Engineer: What surface does this nanobody cover on its target, the divalent-cation tolerance protein CutA from Hyphomicrobium?

The target sequence is: MSTNDKPPSRDIEEEPATPAGDVVMIYATFPDRSAALALGRELVEQGLAGCINVLPAMTSIYVWKGETETAEEAVLIAKLSRQGADRAVAHIVANHPYETPAVLVVPVVGGSSDYLNWVVGGTRP

The starting binder is: QVQLVESGGGLVRTGGSLRLSCAASGSTSDINMWKWYRQAPGLQREWIATIKSDEDAYYASSVEGRFTGSRENEETVYLYLNNLEPEDTAVYYCEVRLRKTSETYWGQGTQVTVSS

This is the structural model for those sequences.
Amino acid sequence: MSTNDKPPSRDIEEEPATPAGDVVMIYATFPDRSAALALGRELVEQGLAGCINVLPAMTSIYVWKGETETAEEAVLIAKLSRQGADRAVAHIVANHPYETPAVLVVPVVGGSSDYLNWVVGGTRP
Amino acid sequence: QVQLVESGGGLVRTGGSLRLSCAASGSTSDINMWKWYRQAPGLQREWIATIKSDEDAYYASSVEGRFTGSRENEETVYLYLNNLEPEDTAVYYCEVRLRKTSETYWGQGTQVTVSS
């Protein structure tokens, strides 16, 4: 008398994908390159991100208060430990020039091991 | 161009309170946000508070609930430090960021020392 549809999966300990499972990317948008760089630099200096990248230009299209808007913006990508994600998001929101900034946490499901380890080591707990 | 002067630091006992001031001169109407940092000897500078031009204030978890920032006017912000602990001993710095250029300006700092 056993439920044998999937008994082996319960018996085998599947380790989550670490350290990849311990890394996230944050995607955030900014009015311009200078704003993204200023906040991105601070994330690294405060130990809130292992590193950051800035994409200096993109076009945003969205509906705001009933109107379709088009804007030229910049993108900040931050790479950091998952454990630090809430602090990093809070810091970005606190120091963002927008009142309602776009800040998204994107899970990292894989990558080169040495790089992923380096990102986690650069993010304070 | 903006110049900043922090003041209000001093020696206080554990559990005590201080009010820090940051006074700006120059092109103060373009300030986007006011930020407070602190740096203890041998440690990296730590962000602790941001006060935005709409007077919303944000705090690091290490000081939330104990420190309160407020904007007096276009030229002055305060940081109220309550329930101080020895770990709060540091030089406290004010920084402003300009809206148009994202340039930053810093003061020289004011020392806070919390004795046990």

Analyst: It covers two helical stretches, one around target Ser34 to Gln46 and another around His91 to Asn95, plus the loop that follows Asn95. Numbering is sequential along each chain and follows no antibody scheme. All structures and binding outcomes here are computed predictions, not measurements.

Binder Lys35 forms a salt bridge with target Glu42, and framework Tyr37 hydrogen-bonds to the same glutamate. Binder Met33, Lys35, Trp47 and Thr50 surround target Asn95, while binder Arg45 and Trp47 make backbone hydrogen bonds with target Gln46. This design is the current lead.

Engineer: Weaker or stronger: the binder with Lys52Asp?

Analyst: Weaker, by prediction. Lys52, in the binder's CDR2, hydrogen-bonds to the backbone of target Val93 and His96, where a helix ends. Exposed carbonyls at a helix end suit a positive donor, and aspartate is short, negative and unable to donate. That explanation is an inference, since the mutant cannot be placed reliably.

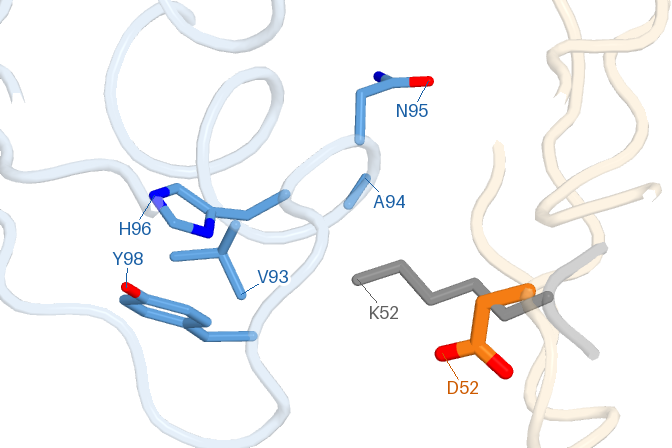
Lys52Asp is overlaid on the earlier pose near target Val93 and His96, with the old side chain gray, the new one orange and target residues blue. These views use one predicted model apiece and draw its polar contacts as dashes; the text counts only contacts that most of the models share.

Engineer: Does binding rise after Ser102Ile?

Analyst: No, it is predicted to fall. Ser102, in CDR3, rests against target Ser34 and Ala35. A larger, branched, nonpolar side chain may fit poorly there, although the mutant has no dependable pose to confirm it.

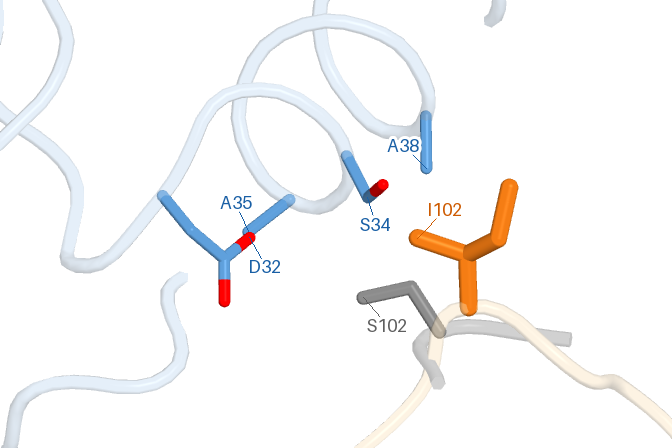
Ser102Ile is shown with target Asp32, Ser34, Ala35 and Ala38.

Engineer: Rank Thr50Pro + Ser102Trp against the current lead: which binds more strongly?

Analyst: The lead, by a wide predicted margin. Proline removes the hydrogen bond from CDR2 Thr50 to target Asn95 and may distort the backbone, while tryptophan brings bulk beside target Ser34 and Ala35. The binder's placement becomes uncertain, and either edit could be responsible.

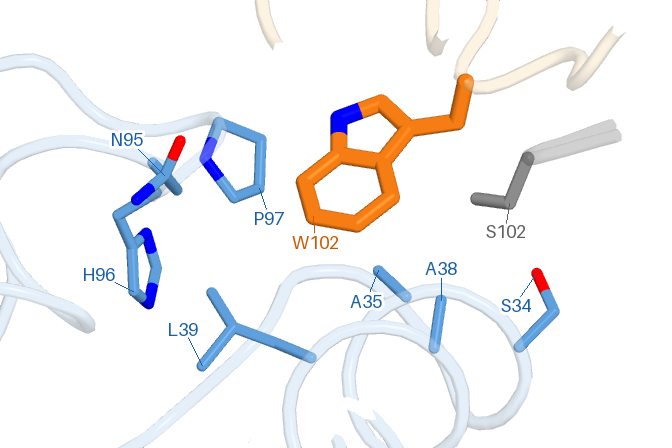
Ser102Trp is shown near target Ser34, Ala35, Ala38 and Pro97.

Engineer: Could Thr50Phe + Tyr58Val give a tighter hold?

Analyst: No, the modelled hold is looser. Phenylalanine cannot make threonine's hydrogen bond to target Asn95, and valine lacks the ring that binder Tyr58 lays against target Ala94. No convincing pose emerges, and the two effects cannot be separated.

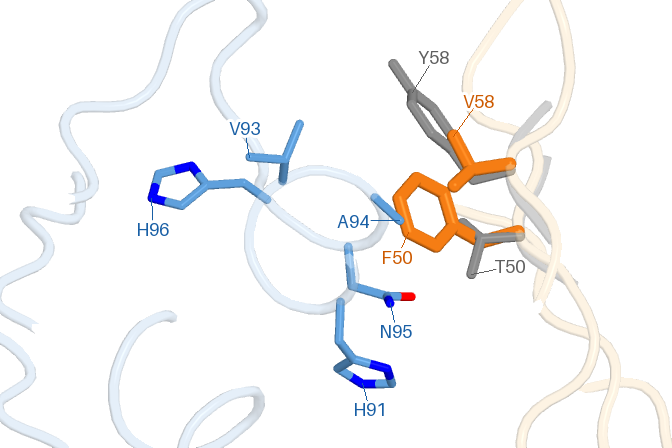
Thr50Phe + Tyr58Val is overlaid on the earlier pose near target His91, Ala94 and Asn95.

Engineer: What is the impact of Thr50Ala on binding strength?

Analyst: Predicted strength decreases sharply. Alanine lacks the hydroxyl that bonds to target Asn95, and the binder no longer settles into a clear position. Because this lone edit adds no bulk, the likely cause is loss of that bond or of threonine's close fit.

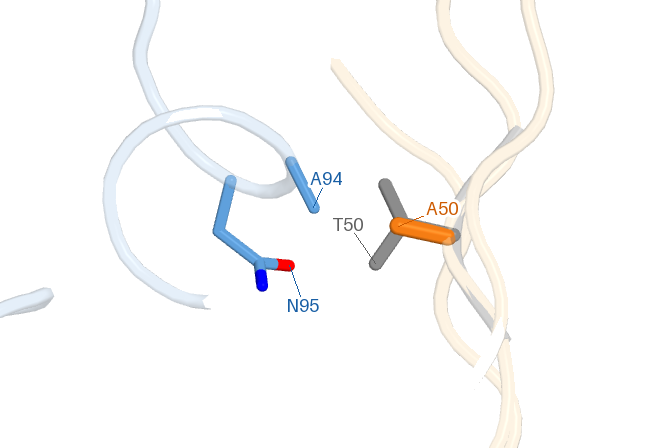
Thr50Ala is overlaid on the earlier pose beside target Ala94 and Asn95.

Engineer: Is Thr50Asp + Ser102Ala weaker or stronger?

Analyst: It is predicted to be weaker. Aspartate is polar, but it puts a charge beside target Asn95 and cannot donate a hydrogen bond as threonine can. Alanine also removes a hydroxyl near target Ser34 and Ala35. The new contacts are unresolved, and neither edit can be singled out.

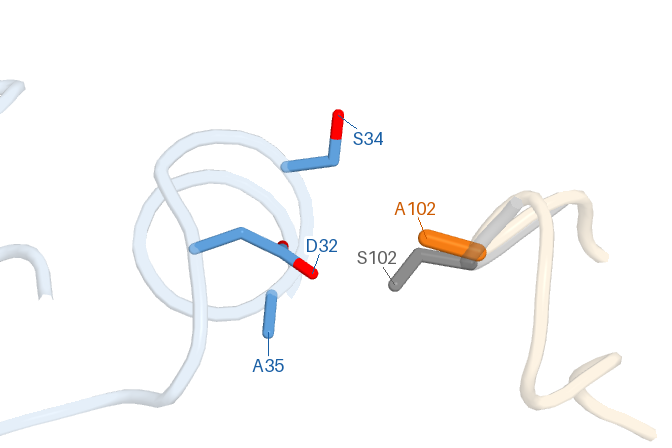
Ser102Ala is overlaid on the earlier pose beside target Asp32, Ser34 and Ala35.

Engineer: Determine whether binding rises after Lys52Tyr.

Analyst: No, computed binding falls steeply. Tyrosine replaces the flexible amine that reaches the backbone of target Val93 and His96, and the mutant finds no trustworthy pose. Since a neutral replacement also suffers, the problem seems to be losing lysine, more than gaining aspartate's charge.

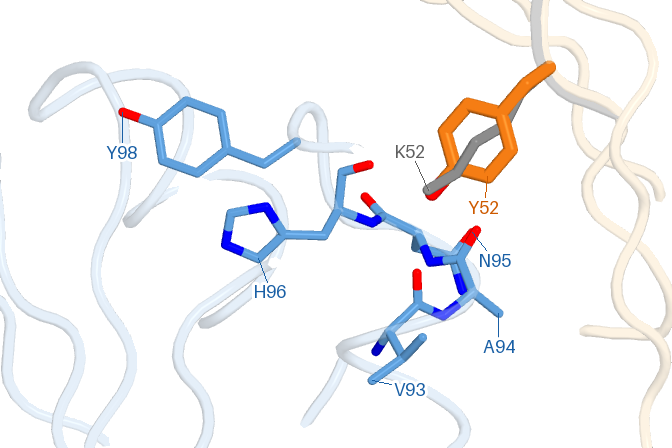
Lys52Tyr is overlaid on the earlier pose near target Val93, His96 and Tyr98.

Engineer: Which binds more strongly, Lys35Tyr + Tyr58Ala or the current lead?

Analyst: The lead is predicted to be much stronger. The mutant gives up CDR1 Lys35, with its salt bridge to target Glu42 and hydrogen bond to Asn95, along with the ring covering target Ala94. Either loss could matter, and how the mutant sits is unclear.

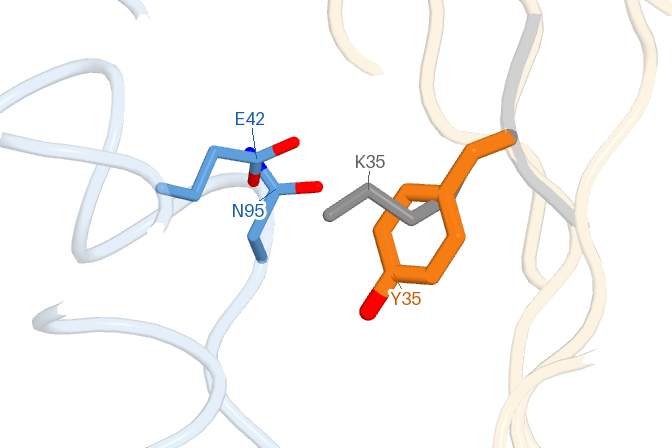
Lys35Tyr is overlaid on the earlier pose with target Glu42 and Asn95.

Engineer: Could Thr104Ser tighten the hold?

Analyst: Yes, the predicted hold is tighter, and this mutant becomes the current lead. Neither threonine nor serine at this CDR3 position touches the target consistently, so the contacts do not explain the gain.

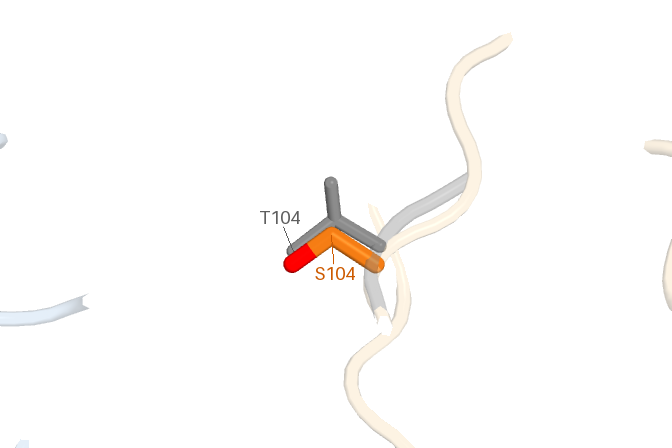
Thr104Ser is shown with no target residue close enough to draw.

Engineer: With Ser104 in place, identify the impact of Lys52Thr.

Analyst: Predicted binding strength decreases greatly. In the current lead, binder Lys52 hydrogen-bonds to the backbone of target Ala94 and His96. Threonine can donate a hydrogen bond, but it is uncharged and probably too short to bridge that gap. The mutant's own contacts cannot be established.

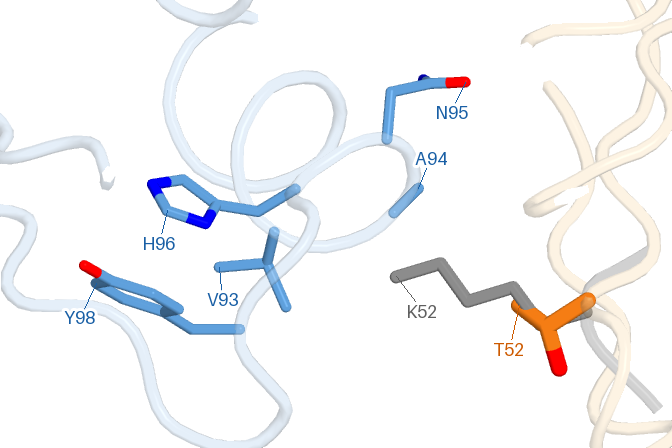
Lys52Thr is overlaid on the earlier pose near target Ala94 and His96.

Engineer: Weaker or stronger: the binder with Asp54Ser + Arg97Tyr?

Analyst: Far stronger, by prediction, and both edits join the current lead. Beforehand, CDR2 Asp54 has no stable contact, and CDR3 Arg97 only grazes target Ala38. Now Ser54 hydrogen-bonds to target Glu99, and Tyr97 lies against target Pro97. A hydroxyl suits a carboxylate better than another acid does, and aromatic rings pair well with proline.

Elsewhere, binder Asn32 gains contact with target Pro97, and binder Met33 with target His96 and Pro97. An unfavorable approach of binder Glu95 to target Glu42 also disappears. Any of these may contribute, so neither edit earns the credit alone.

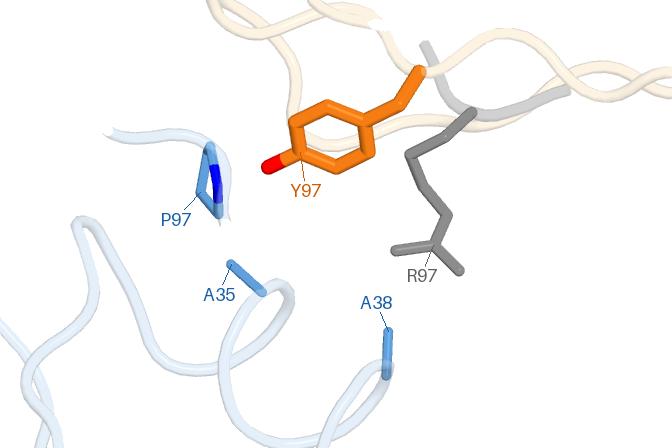
Arg97Tyr is shown with target Ala35, Ala38 and Pro97.

Engineer: Does binding rise after Asn32Asp + Met33Leu?

Analyst: No, modelled binding falls a long way. CDR1 Asn32 rests on target Pro97 and hydrogen-bonds to its backbone, whereas aspartate makes no lasting contact, perhaps because it lacks the amide donor. Leucine keeps methionine's contacts with target His96 and Pro97 but loses Asn95. Binder Lys35 gains a hydrogen bond to target Asn95, while binder Arg45 and Lys52 let go of target Gln46 and Ala94, respectively. This mutant alone cannot separate the two edits.

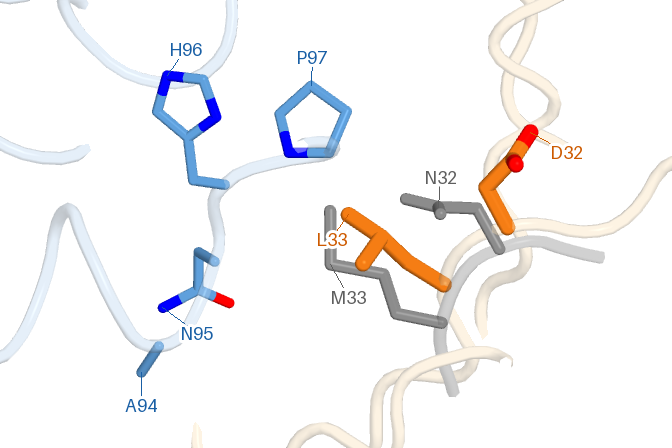
Asn32Asp + Met33Leu is shown with target Asn95, His96 and Pro97.

Engineer: Rank Lys52Asn + Ser53Thr against the current lead.

Analyst: The lead is expected to bind far more strongly. Its Lys52 now bonds to the backbone of target Val93, His96 and Tyr98 and leans on Ala94, while neighboring binder Ser53 has no regular partner. The mutant has no reliable pose. A short, neutral asparagine probably cannot maintain that network, in keeping with the other Lys52 replacements, though Ser53Thr may also contribute.

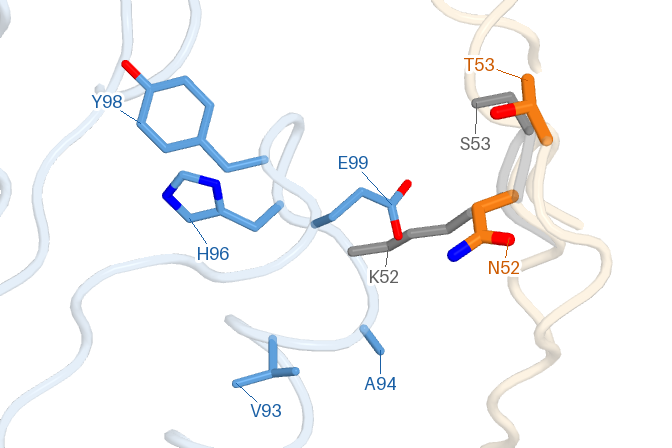
Lys52Asn + Ser53Thr is overlaid on the earlier pose near target Val93, His96 and Tyr98.

Engineer: Could Met33Leu alone give a tighter hold?

Analyst: No, the computed hold is looser. Methionine lies across target Asn95, His96 and Pro97, but leucine touches only His96. The longer, unbranched chain seems to follow this surface better. The drop is smaller than with Asn32Asp + Met33Leu, which suggests that Asn32Asp adds a cost of its own.

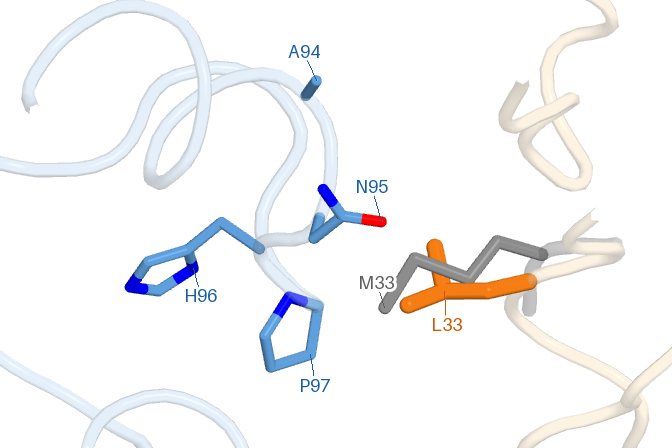
Met33Leu is shown with target Ala94, Asn95, His96 and Pro97.

Engineer: What does Met33Leu + Glu103Arg do to binding strength?

Analyst: Predicted strength decreases. Leucine reaches target Asn95 and His96 here but misses Pro97, again covering less than methionine. Neither glutamate nor arginine at CDR3 position 103 engages the target consistently, and the charge reversal brings no evident rescue.

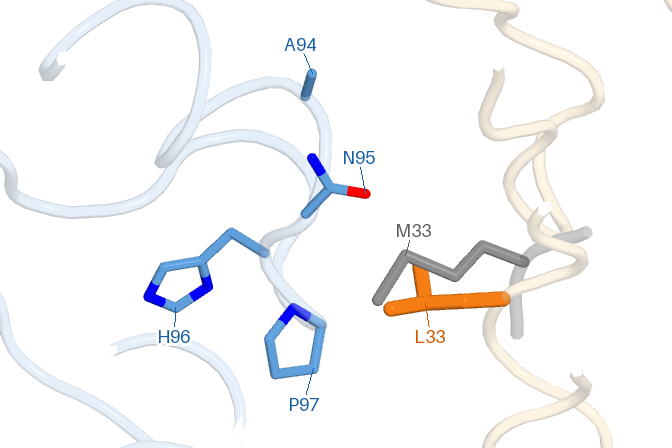
Met33Leu is shown beside target Asn95, His96 and Pro97.

Engineer: Is the binder weaker or stronger with Glu55Gly?

Analyst: Neither, according to the prediction, so the current lead stays. This CDR2 position has no persistent target contact before or after, which may be why removing the side chain matters little.

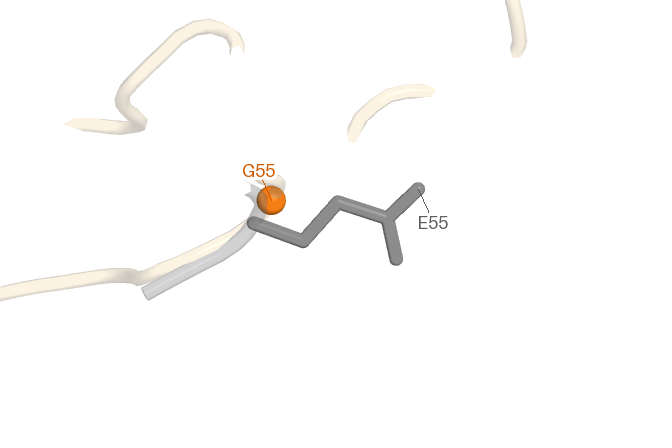
Glu55Gly is shown with no target residue near enough to appear.

Engineer: Determine whether binding rises after Arg99Met.

Analyst: No, predicted binding stays about flat, and the edit is not kept. CDR3 Arg99 touches target Tyr98, and methionine extends that contact to target Pro31 and Pro97. Meanwhile, binder Arg45 loses its backbone hydrogen bond with target Gln46, and binder Lys52 comes off target Ala94. The gains and losses may cancel.

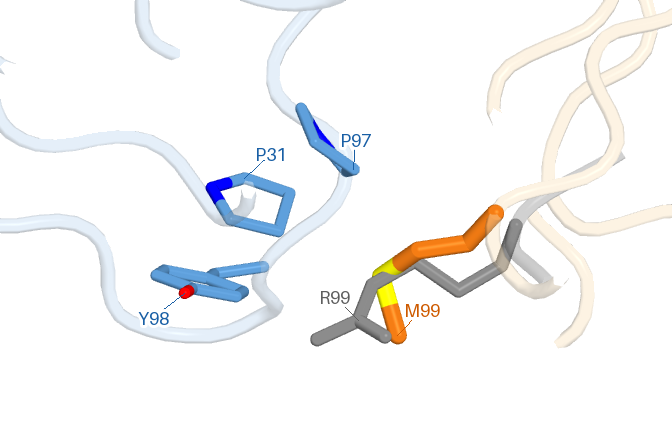
Arg99Met is shown with target Pro31, Pro97 and Tyr98.

Engineer: Which design is best overall?

Analyst: The one carrying Asp54Ser + Arg97Tyr + Thr104Ser. It is predicted to bind far better than the starting binder, with moderate confidence in the modelled interface.

Its sequence is: QVQLVESGGGLVRTGGSLRLSCAASGSTSDINMWKWYRQAPGLQREWIATIKSSEDAYYASSVEGRFTGSRENEETVYLYLNNLEPEDTAVYYCEVYLRKTSESYWGQGTQVTVSS

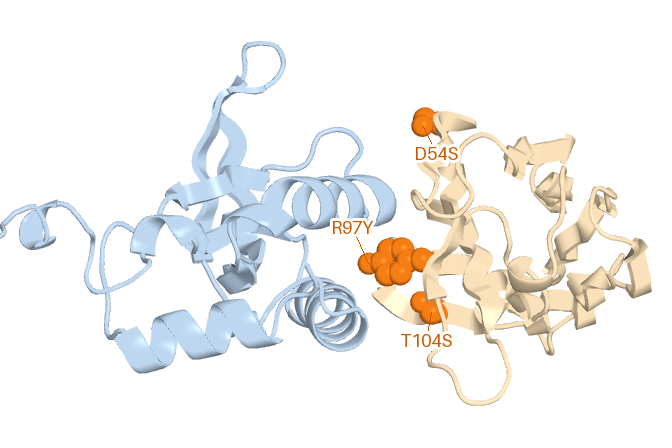
The final complex shows the target in pale blue and the binder in pale orange, with the side chains of Asp54Ser + Arg97Tyr + Thr104Ser as orange spheres.

Engineer: What does this target want from a binder?

Analyst: The predictions favor a grip on the helix end and loop from target Val93 to Glu99. On the binder, that means a long, positive donor at 52 for the exposed backbone, a small hydroxyl side chain at 50 for target Asn95, flexible methionine at 33, and probably a neutral amide at 32 for target Pro97. Serine at 54, facing target Glu99, and tyrosine at 97, against target Pro97, are favored as a pair. Serine at 104 helps for no visible reason.

Around that core, binder Lys35, Trp47 and Tyr58 cover the helix bearing target Ala94 and Asn95, and binder Tyr37 and Arg45 hold target Glu42 and Gln46. Binder position 102 appears best kept small and polar, as its serine bonds to target Asp32 in the final design.

The predictions argue against replacing binder Lys52 or Thr50, branching at 33, adding bulk at 102 and, less directly, placing an acid at 32. Extra nonpolar contact, as at binder position 99, does not by itself ensure stronger predicted binding.